# Reading an antibody interface with RcsF

## The starting design

The target is the RcsF protein of Celerinatantimonas, possibly a single domain of it, and the binder is an antibody Fv. Every structure here is a computed model, and every binding outcome is a prediction drawn from those models.

Target sequence: MKKTLLVRSVLLTATFLLSACSSQDYQVKSNLDPHNIKEYFKTSGVQVMSPHELLTHNYKVIGTIEGDSCQEKSNQPPADIVHARVDILNKAANRHADAVVFAHCISFPADNVCLSSVSCFAKAVKLLDK

Starting design: VH: EVQLVESGGGLVQPGKSLKLSCEASGFTFSRYWMHWVRQAPGRGLESVAYINNDGSDIKYADAVKGRFTVSRDNAKNLLFLQMNILKSEDTAMYYCARQSKYTFYWGQGTMVTVSS VL: DIQMTQSPSSLPASLGDRVTINCQASQDIYRLLNWYQQKPGKAPKLLIYYADRLADGVPSRFSGSGSGRDSSFTISSLESEDIGSYYCQQILDYPYTFGPGTKLEIK

Predicted complex (target, then binder):
């Protein structure tokens, strides 16, 4: 009886914590190593910089780029930050940017196309001191 | 046809409670994030509460935290707003809204008047 | 919370005028901004979403532009049915905040 009540209390607490931390799915996505993204795209000619790194350069802002990840079917992986940032880097390369600075990522609810979606934003720049 | 129908508004005295309902039809309710948004007479729009598709993420505007509770029943296609300790500044038209990525679909609203 | 401002608060205009309403956020909201029209006694109607995308069934005389902190909404040629209040809304972070509104009137 007391062991069963303790197990139910722990389970209810864990369920409540999981519910209160719905961003845990988002936080799991945020645990993706940004270094792997940099390694994947260092051959593309587009550098990923922190805001501090960018301040050490002379640069011109090209604009803001939105990258997207969309889960279209239930048997596919959920939308995630990594794929959204890969989309940013592809778009930045197509616009001949020298570097990007990653900014916010936002999860969105389902729509008529995506069961889950993530959009990320980045500032794209041309470096004037290269 | 997508429909959102709010109900439960009315005249209540300060300090009392009221529960609003929103009945959804014409779409898969359990897939969408839902909002309550209010507008005081002659005033602008103000977000009140948000609940995601399964109720695992809930947020409130500061003005209503600790007094209002949003909930949903996905089996019955119902969204609720429990309003406790009502104040005169809670007087407003209350809209139910469905969020689909960037866009919002709005109900027609239900009027809540908090007056002595 | 992200603060939203609008200018002007009241806008008298003549039929056929080009009308522009400005919206400013307290931080970068990228292109995550919607525009609504509201008639008295009615729910808000979405006109523009994601800064510059026209909602279904909305006439092409309505347009939006901008990114970052500054956005604008334009009616290219004012019609009598365009009278009402106009609101911007940021959708970057909860609470999704609205501008205080612009009341568009025929002068």
């Amino acid at each position: 009886m007391k062991k069963t009540l303790l197990v139910r209390s722990v389970l209810l607490t864990a369920t409540f914590l999981l519910s209160a931390c719905s961003s845990q799915d988002y936080q799991v996505k945020s645990n993706l190593d940004p270094h792997n993204i940099k390694e994947y795209f260092k051959t593309s000619g587009v550098q990923v910089m922190s805001p501090h790194e960018l301040l050490t350069h002379n640069y011109k802002v090209i604009g803001t780029i939105e990258g997207d990840s969309c889960q279209e079917k239930s048997n596919q992986p959920p939308a995630d930050i990594v794929h959204a940032r890969v989309d940013i880097l592809n778009k930045a390369a197509n616009r001949h940017a020298d570097a990007v600075v990653f900014a916010h990522c936002i999860s969105f609810p389902a729509d008529n196309v995506c069961l889950s979606s993530v959009s990320c934003f980045a500032k794209a720049v041309k470096l004037l001191d290269k | 046809e997508v429909q959102l129908v709010e109900s439960g508004g009315g005249l209540v005295q300060p300090g009392k409670s009221l529960k609003l309902s929103c009945e959804a039809s014409g779409f898969t309710f359990s897939r969408y994030w839902m909002h309550w948004v209010r507008q005081a007479p002659g005033r602008g729009l103000e977000s009140v509460a948000y609940i995601n598709n399964d109720g695992s993420d809930i947020k409130y505007a500061d003005a209503v935290k600790g007094r209002f509770t949003v909930s949903r029943d996905n089996a019955k296609n119902l969204l609720f707003l429990q309003m406790n300790i009502l104040k005169s500044e809670d007087t407003a038209m209350y809209y139910c809204a469905r969020q689909s990525k960037y866009t919002f679909y709005w109900g027609q609203g239900t009027m809540v008047t908090v007056s002595s | 919370d992200i603060q939203m401002t609008q200018s002007p608060s009241s806008l008298p205009a003549s039929l056929g005028d080009r009308v522009t309403i400005n919206c400013q956020a307290s931080q970068d909201i990228y292109r995550l901004l919607n525009w609504y029209q509201q008639k008295p006694g009615k729910a808000p109607k979405l006109l523009i979403y994601y800064a510059d995308r026209l909602a279904d069934g909305v006439p092409s005389r309505f347009s939006g532009s901008g990114s970052g902190r500054d956005s604008s909404f334009t009616i290219s040629s004012l019609e009598s049915e365009d009278i009402g209040s106009y609101y911007c809304q940021q959708i970057l972070d909860y609470p999704y905040t609205f501008g205080p509104g612009t009341k568009l009137e025929i002068k």

Numbering runs sequentially along each chain. Binder residues carry the label VH or VL, and unlabelled residues are the target's.

The Fv covers several strands and an adjoining loop. At the loop, VH R31 rests on A110 and hydrogen-bonds to the D111 backbone, while VH W33 and VH Q99 meet P109. Nearby, F108 is surrounded by VH W33, VH K101 and VH Y102. Along the strands, VL Y30 lies against A103, H104 and F121 and hydrogen-bonds to H104. VL L32 touches F121, and VL L92 touches H104 and I106. Both VH Y102 and VL Y50 hydrogen-bond to E66.

Each mutant is built on and compared with the reference, the best design up to that point.

## The heavy chain at the target loop

Problem: What does VH Y32Q/T103L, in CDR-H1 and CDR-H3, do to the starting design?

Solution: Predicted binding is improved, and this mutant becomes the reference. The tyrosine only grazes A110 and D111, whereas glutamine hydrogen-bonds to the A110 backbone. Neither residue at VH 103 holds a steady contact. A flexible amide plausibly suits exposed loop backbone, but the credit belongs to the pair.

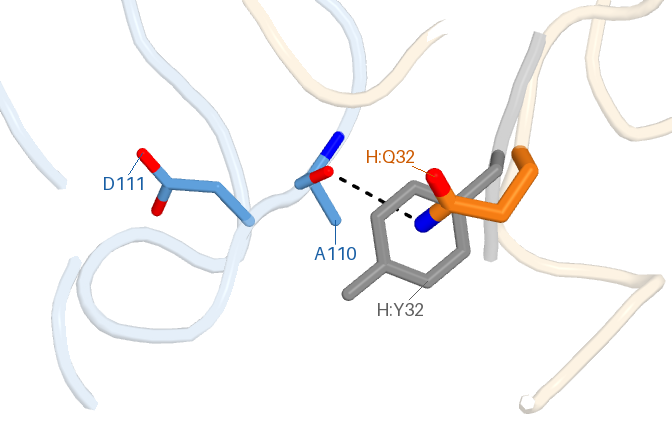
VH Y32Q near A110 and D111, with the old side chain gray, the new one orange and target residues blue. Each close-up shows one of several predicted models, with close polar atoms joined by dashes; the discussion ignores those that don't recur across predictions.

Problem: How does VH Q99L, in CDR-H3, compare?

Solution: It is a much poorer predicted binder. Glutamine packs against P109, which leucine hardly reaches. Although leucine is more hydrophobic, its branched shape may fit the proline ring less well.

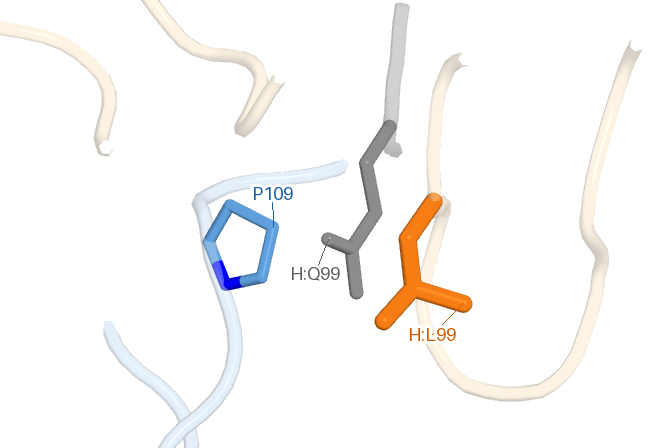
VH Q99L beside P109.

## The light-chain loops

Problem: What follows from VL R31M in CDR-L1?

Solution: The substitution is expected to hurt. Neither side chain steadily touches the target, so contacts do not explain the result.

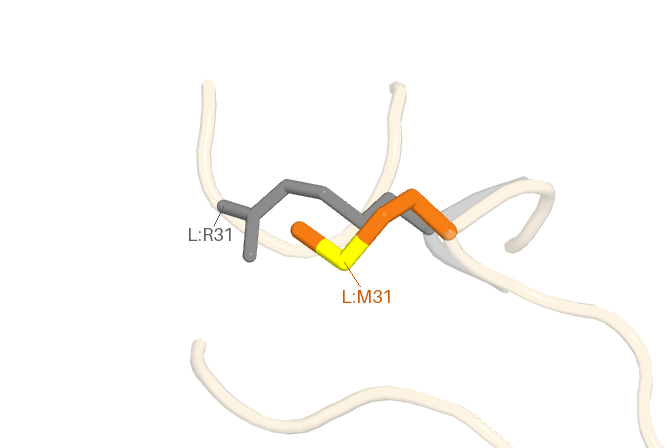
VL R31M, with no target residue close enough to draw.

Problem: How does VL I91F, in CDR-L3, fare?

Solution: It comes out ahead in the prediction and becomes the reference. Isoleucine makes no lasting contact, but phenylalanine reaches F108, and VL L32 now packs there too. The larger ring probably fills out a hydrophobic cluster around this target aromatic.

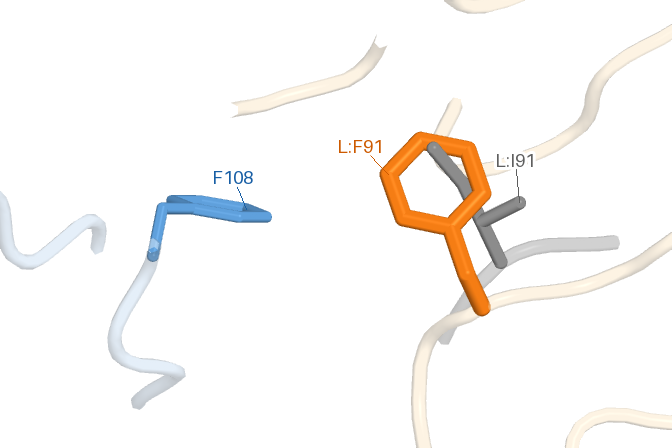
VL I91F beside F108.

Problem: What happens with VL R31M/L92F, spanning CDR-L1 and CDR-L3?

Solution: Predicted binding is greatly reduced. VL 31 stays clear of the target, and phenylalanine meets H104 as leucine does, but VL Y30 loses both its packing and its hydrogen bond with H104. The ring may crowd that tyrosine, although VL R31M is already unfavorable alone in the earlier reference.

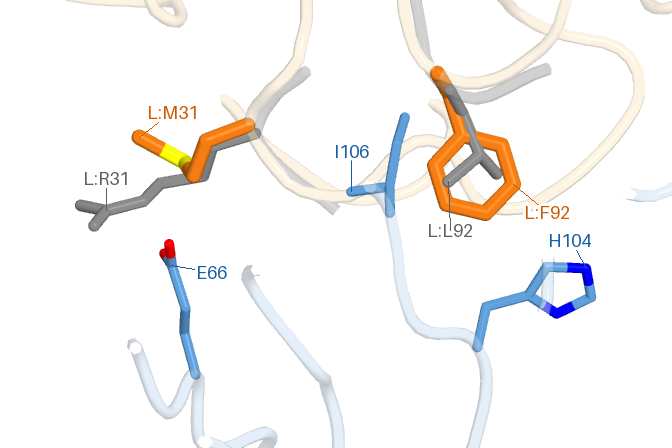
VL R31M/L92F with E66, H104 and I106.

## Both chains, from loop to strands

Problem: What is the effect of VH S100R in CDR-H3?

Solution: The mutant falls far behind in the prediction. In the reference, serine hydrogen-bonds to the A110 backbone. Arginine gives up that bond and lies against D111 and N112, without a salt bridge. The site seems to suit a short polar side chain.

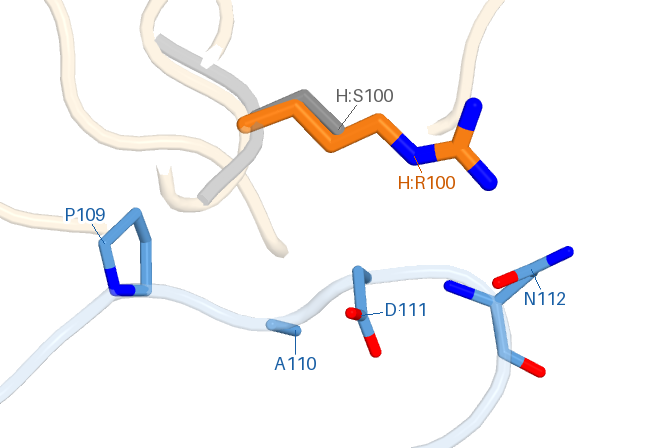
VH S100R with P109, A110, D111 and N112, the old binder overlaid on the new pose.

Problem: How does VH N52S, in CDR-H2, perform together with VL R31M?

Solution: The pair is expected to hurt considerably. Neither position has a steady contact before or after, yet VL L32 loses its packing on F108. Any effect is presumably indirect, and the share due to VH N52S is unknown.

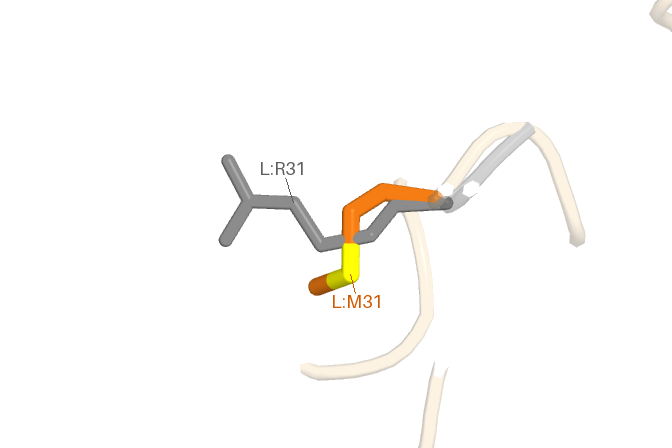
VL R31M, with the old binder overlaid on the new pose and no target residue close enough to draw.

Problem: What comes of VL L92F/Y94L, both in CDR-L3?

Solution: This is a far poorer predicted binder. VL 92 leaves H104 for I106 and a backbone hydrogen bond with K3, while VL 94 remains out of contact. The hydrogen bonds from VH S100 to A110 and from VL Y30 to H104 disappear, and the new contacts apparently cannot replace them.

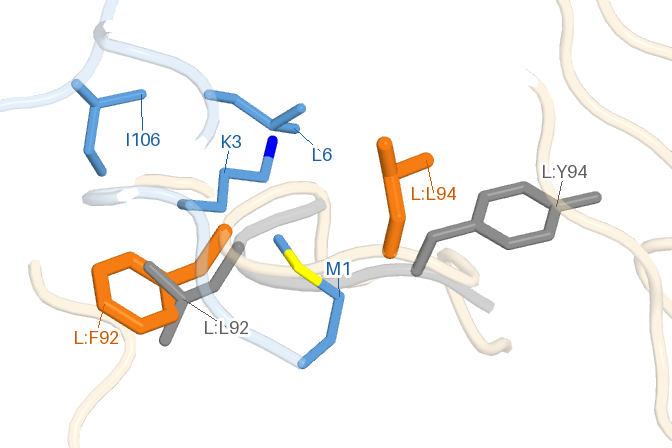
VL L92F/Y94L with M1, K3, L6 and I106, the old binder overlaid on the new pose.

Problem: What about VH S100K with VL Y30W, in CDR-H3 and CDR-L1?

Solution: Predicted binding drops sharply. The substitutions remove the serine bonded to A110 and the tyrosine that lies on T64, H104 and F121 and bonds to H104. The mutant has no reliable modelled position, so its own contacts cannot be read.

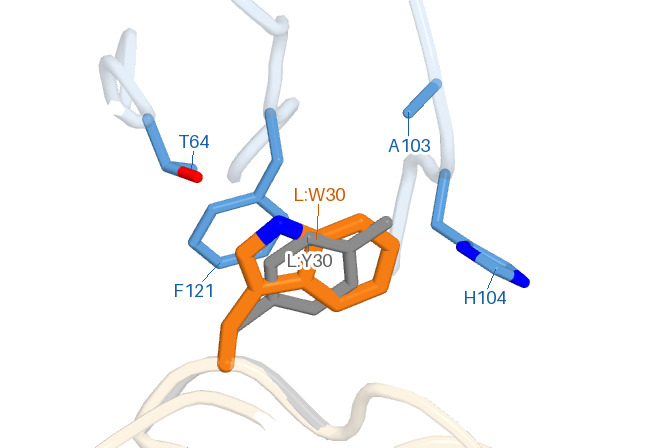
VL Y30W with T64, A103, H104 and F121, the mutant overlaid on the reference pose.

## Around F108 and P109

Problem: Where does VH W33M/Q99F, in CDR-H1 and CDR-H3, stand?

Solution: It comes out far behind in the prediction. The broad tryptophan covers S107, F108 and P109, whereas methionine keeps only P109. Phenylalanine at VH 99 merely brushes that proline.

The binder also shifts. VH K101 leaves D111 for salt bridges with E66 and D68 and a hydrogen bond to S119, while VH S100 loses its A110 bond and VH Y102 leaves F108. The new charge pairs seem a poor trade for the original fit.

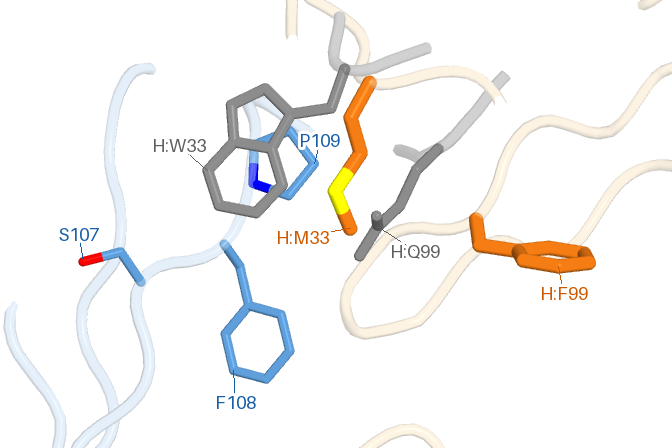
VH W33M/Q99F with S107, F108 and P109.

Problem: How does VH Y102R, in CDR-H3, affect the prediction?

Solution: Predicted binding is reduced. Arginine keeps tyrosine's contact with F108 and adds salt bridges to E66 and D68 and a hydrogen bond to S119. VH K101 gains a backbone bond with P109, and VL Y30 and VL Y50 gain packing on A103 and E66, respectively. These gains do not explain the outcome. Stripping water from charged groups may cost more than pairing them returns.

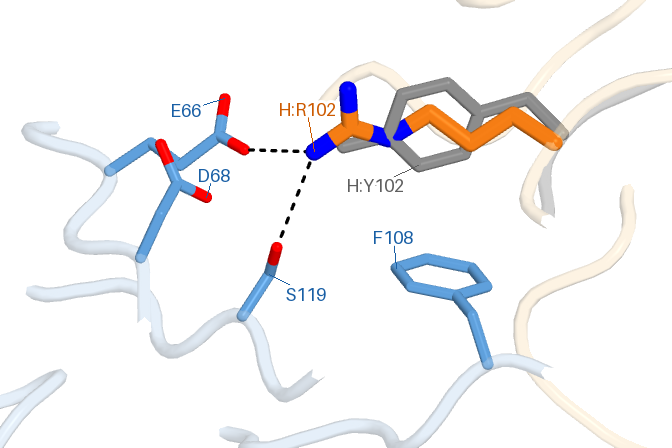
VH Y102R with E66, D68, F108 and S119, the old binder overlaid on the new pose.

Problem: What results from VL F91E in CDR-L3?

Solution: It is expected to hurt greatly. The ring's packing on F108 vanishes, and glutamate finds no steady partner. VH K101 gains a hydrogen bond to S117 and VL Y50 packs against E66, but a charge probably suits the hydrophobic cluster badly.

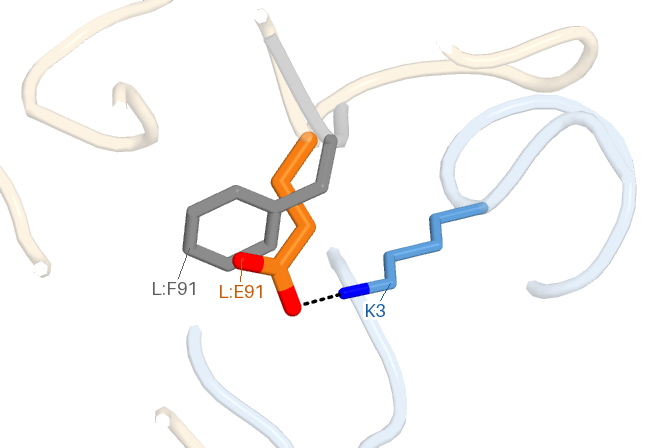
VL F91E with K3, the old binder overlaid on the new pose.

## The strand face and its neighbors

Problem: How does VL Y30F, in CDR-L1, compare with the reference?

Solution: It is a much poorer predicted binder. Phenylalanine keeps the packing on T64, H104 and F121 and adds A103, but cannot hydrogen-bond to H104. Since only the hydroxyl is removed, that bond is the likely difference.

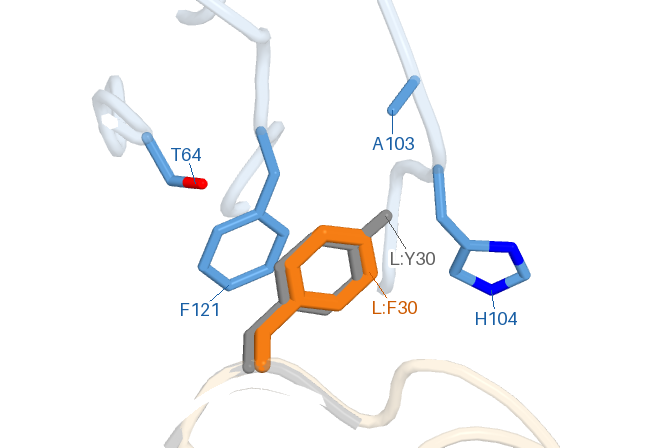
VL Y30F with T64, A103, H104 and F121.

Problem: What does VH L103I do with VL F91I, in the third CDR of each chain?

Solution: The mutant comes out behind in the prediction. VH 103 stays away from the target, and restoring isoleucine at VL 91 removes its contact with F108. This agrees with the result for VL I91F alone, though VH L103I may contribute.

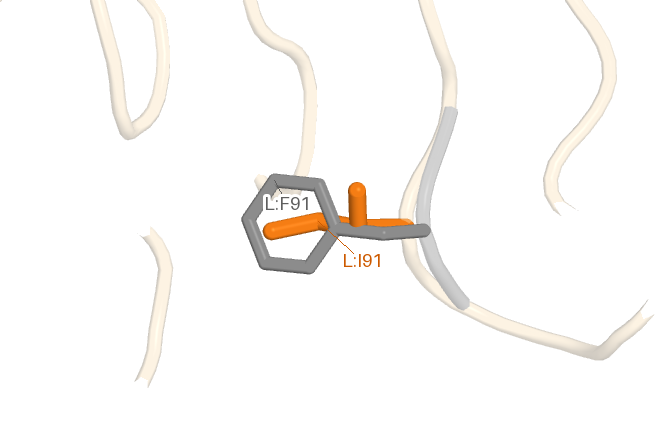
VL F91I, with the old binder overlaid on the new pose and no target residue close enough to draw.

Problem: How does VH S100P combine with VL L92F, in CDR-H3 and CDR-L3?

Solution: Predicted binding is greatly reduced. The serine bonded to A110 and the leucine against H104 are both replaced, and no dependable pose emerges. Proline lacks a hydroxyl and restricts the backbone, but its effect cannot be separated from the phenylalanine's.

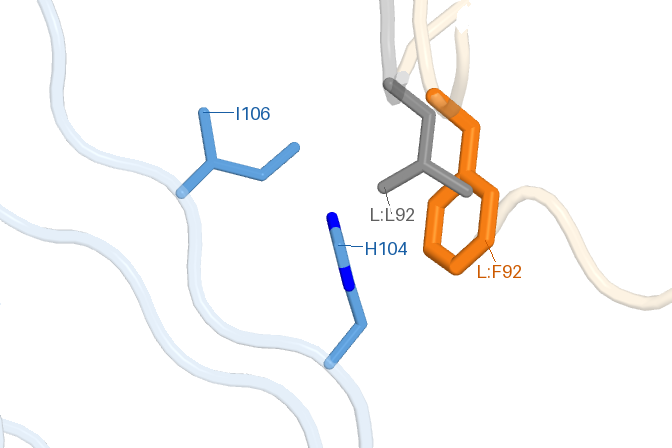
VL L92F with H104 and I106.

Problem: What is expected of VL R31H/Y50H, in CDR-L1 and CDR-L2?

Solution: It is a poorer predicted binder. Histidine at VL 50 preserves the hydrogen bond to E66 and adds packing there, while VL 31 goes from no steady contact to grazing T64 and E66. VH Y102 gains a bond to E66, and VL Y30 reaches A103. The contacts leave the decline unexplained.

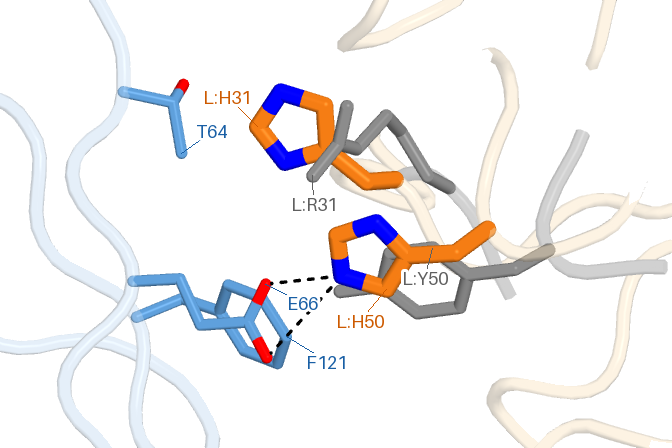
VL R31H/Y50H with T64, E66 and F121.

Problem: How does VH K101Y fare with VL F91V, in CDR-H3 and CDR-L3?

Solution: The pair lands far behind in the prediction. In the reference, lysine lies along F108 and D111, and phenylalanine also meets F108. The mutant cannot be placed with confidence, so disruption around F108 is only a plausible explanation.

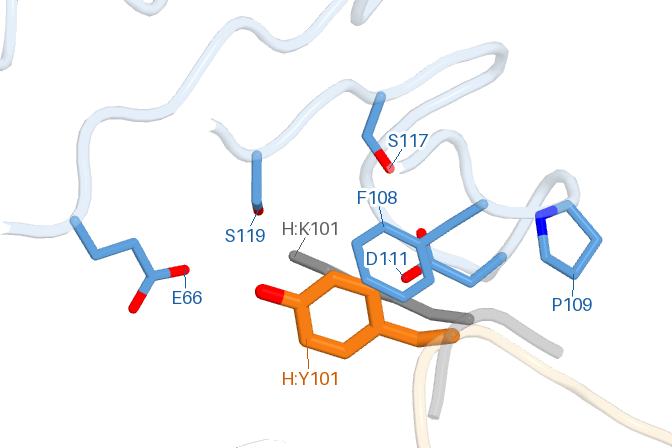
VH K101Y with E66, F108, P109, D111, S117 and S119.

## What the target wants

The best design carries VH Y32Q/T103L and VL I91F. It is a far better predicted binder than the start, with moderate confidence in its modelled interface.

Final design: VH: EVQLVESGGGLVQPGKSLKLSCEASGFTFSRQWMHWVRQAPGRGLESVAYINNDGSDIKYADAVKGRFTVSRDNAKNLLFLQMNILKSEDTAMYYCARQSKYLFYWGQGTMVTVSS VL: DIQMTQSPSSLPASLGDRVTINCQASQDIYRLLNWYQQKPGKAPKLLIYYADRLADGVPSRFSGSGSGRDSSFTISSLESEDIGSYYCQQFLDYPYTFGPGTKLEIK

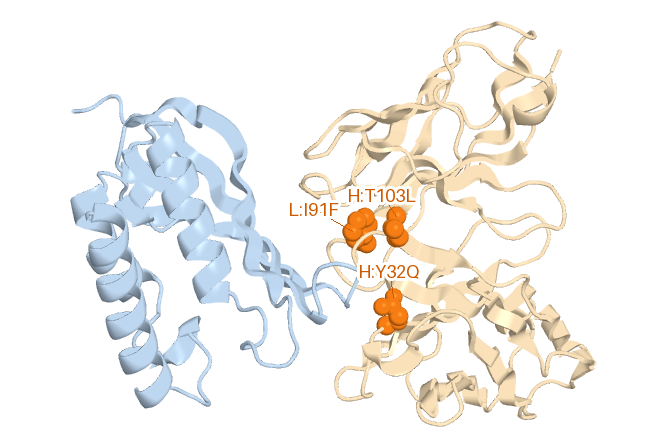
The final complex, with the target pale blue, the binder pale orange and side chains that differ from the start as orange spheres.

The predictions favor enclosing F108 with aromatic and aliphatic groups: phenylalanine at VL 91, alongside VL L32, VH W33, VH Y102 and the long side chain of VH K101. At the loop, they favor VH Q99 against P109 and neutral polar side chains, VH Q32 and VH S100, bonded to the A110 backbone. The glutamine at VH 32 is tested only together with VH T103L.

On the strands, they favor tyrosine at VL 30, supplying both a ring for packing and a hydroxyl for H104. VL L92 sits against that histidine, and VL Y50 bonds to E66.

The predictions disfavor an acid at VL 91, arginine at VH 100 or VH 102, leucine at VH 99 and methionine at VL 31. Every mutant containing VL L92F also trails, though always with another substitution present. Extra salt bridges to E66 and D68 bring no predicted gain in these mutants, so the priorities are close packing around F108 and the hydrogen bonds to A110 and H104.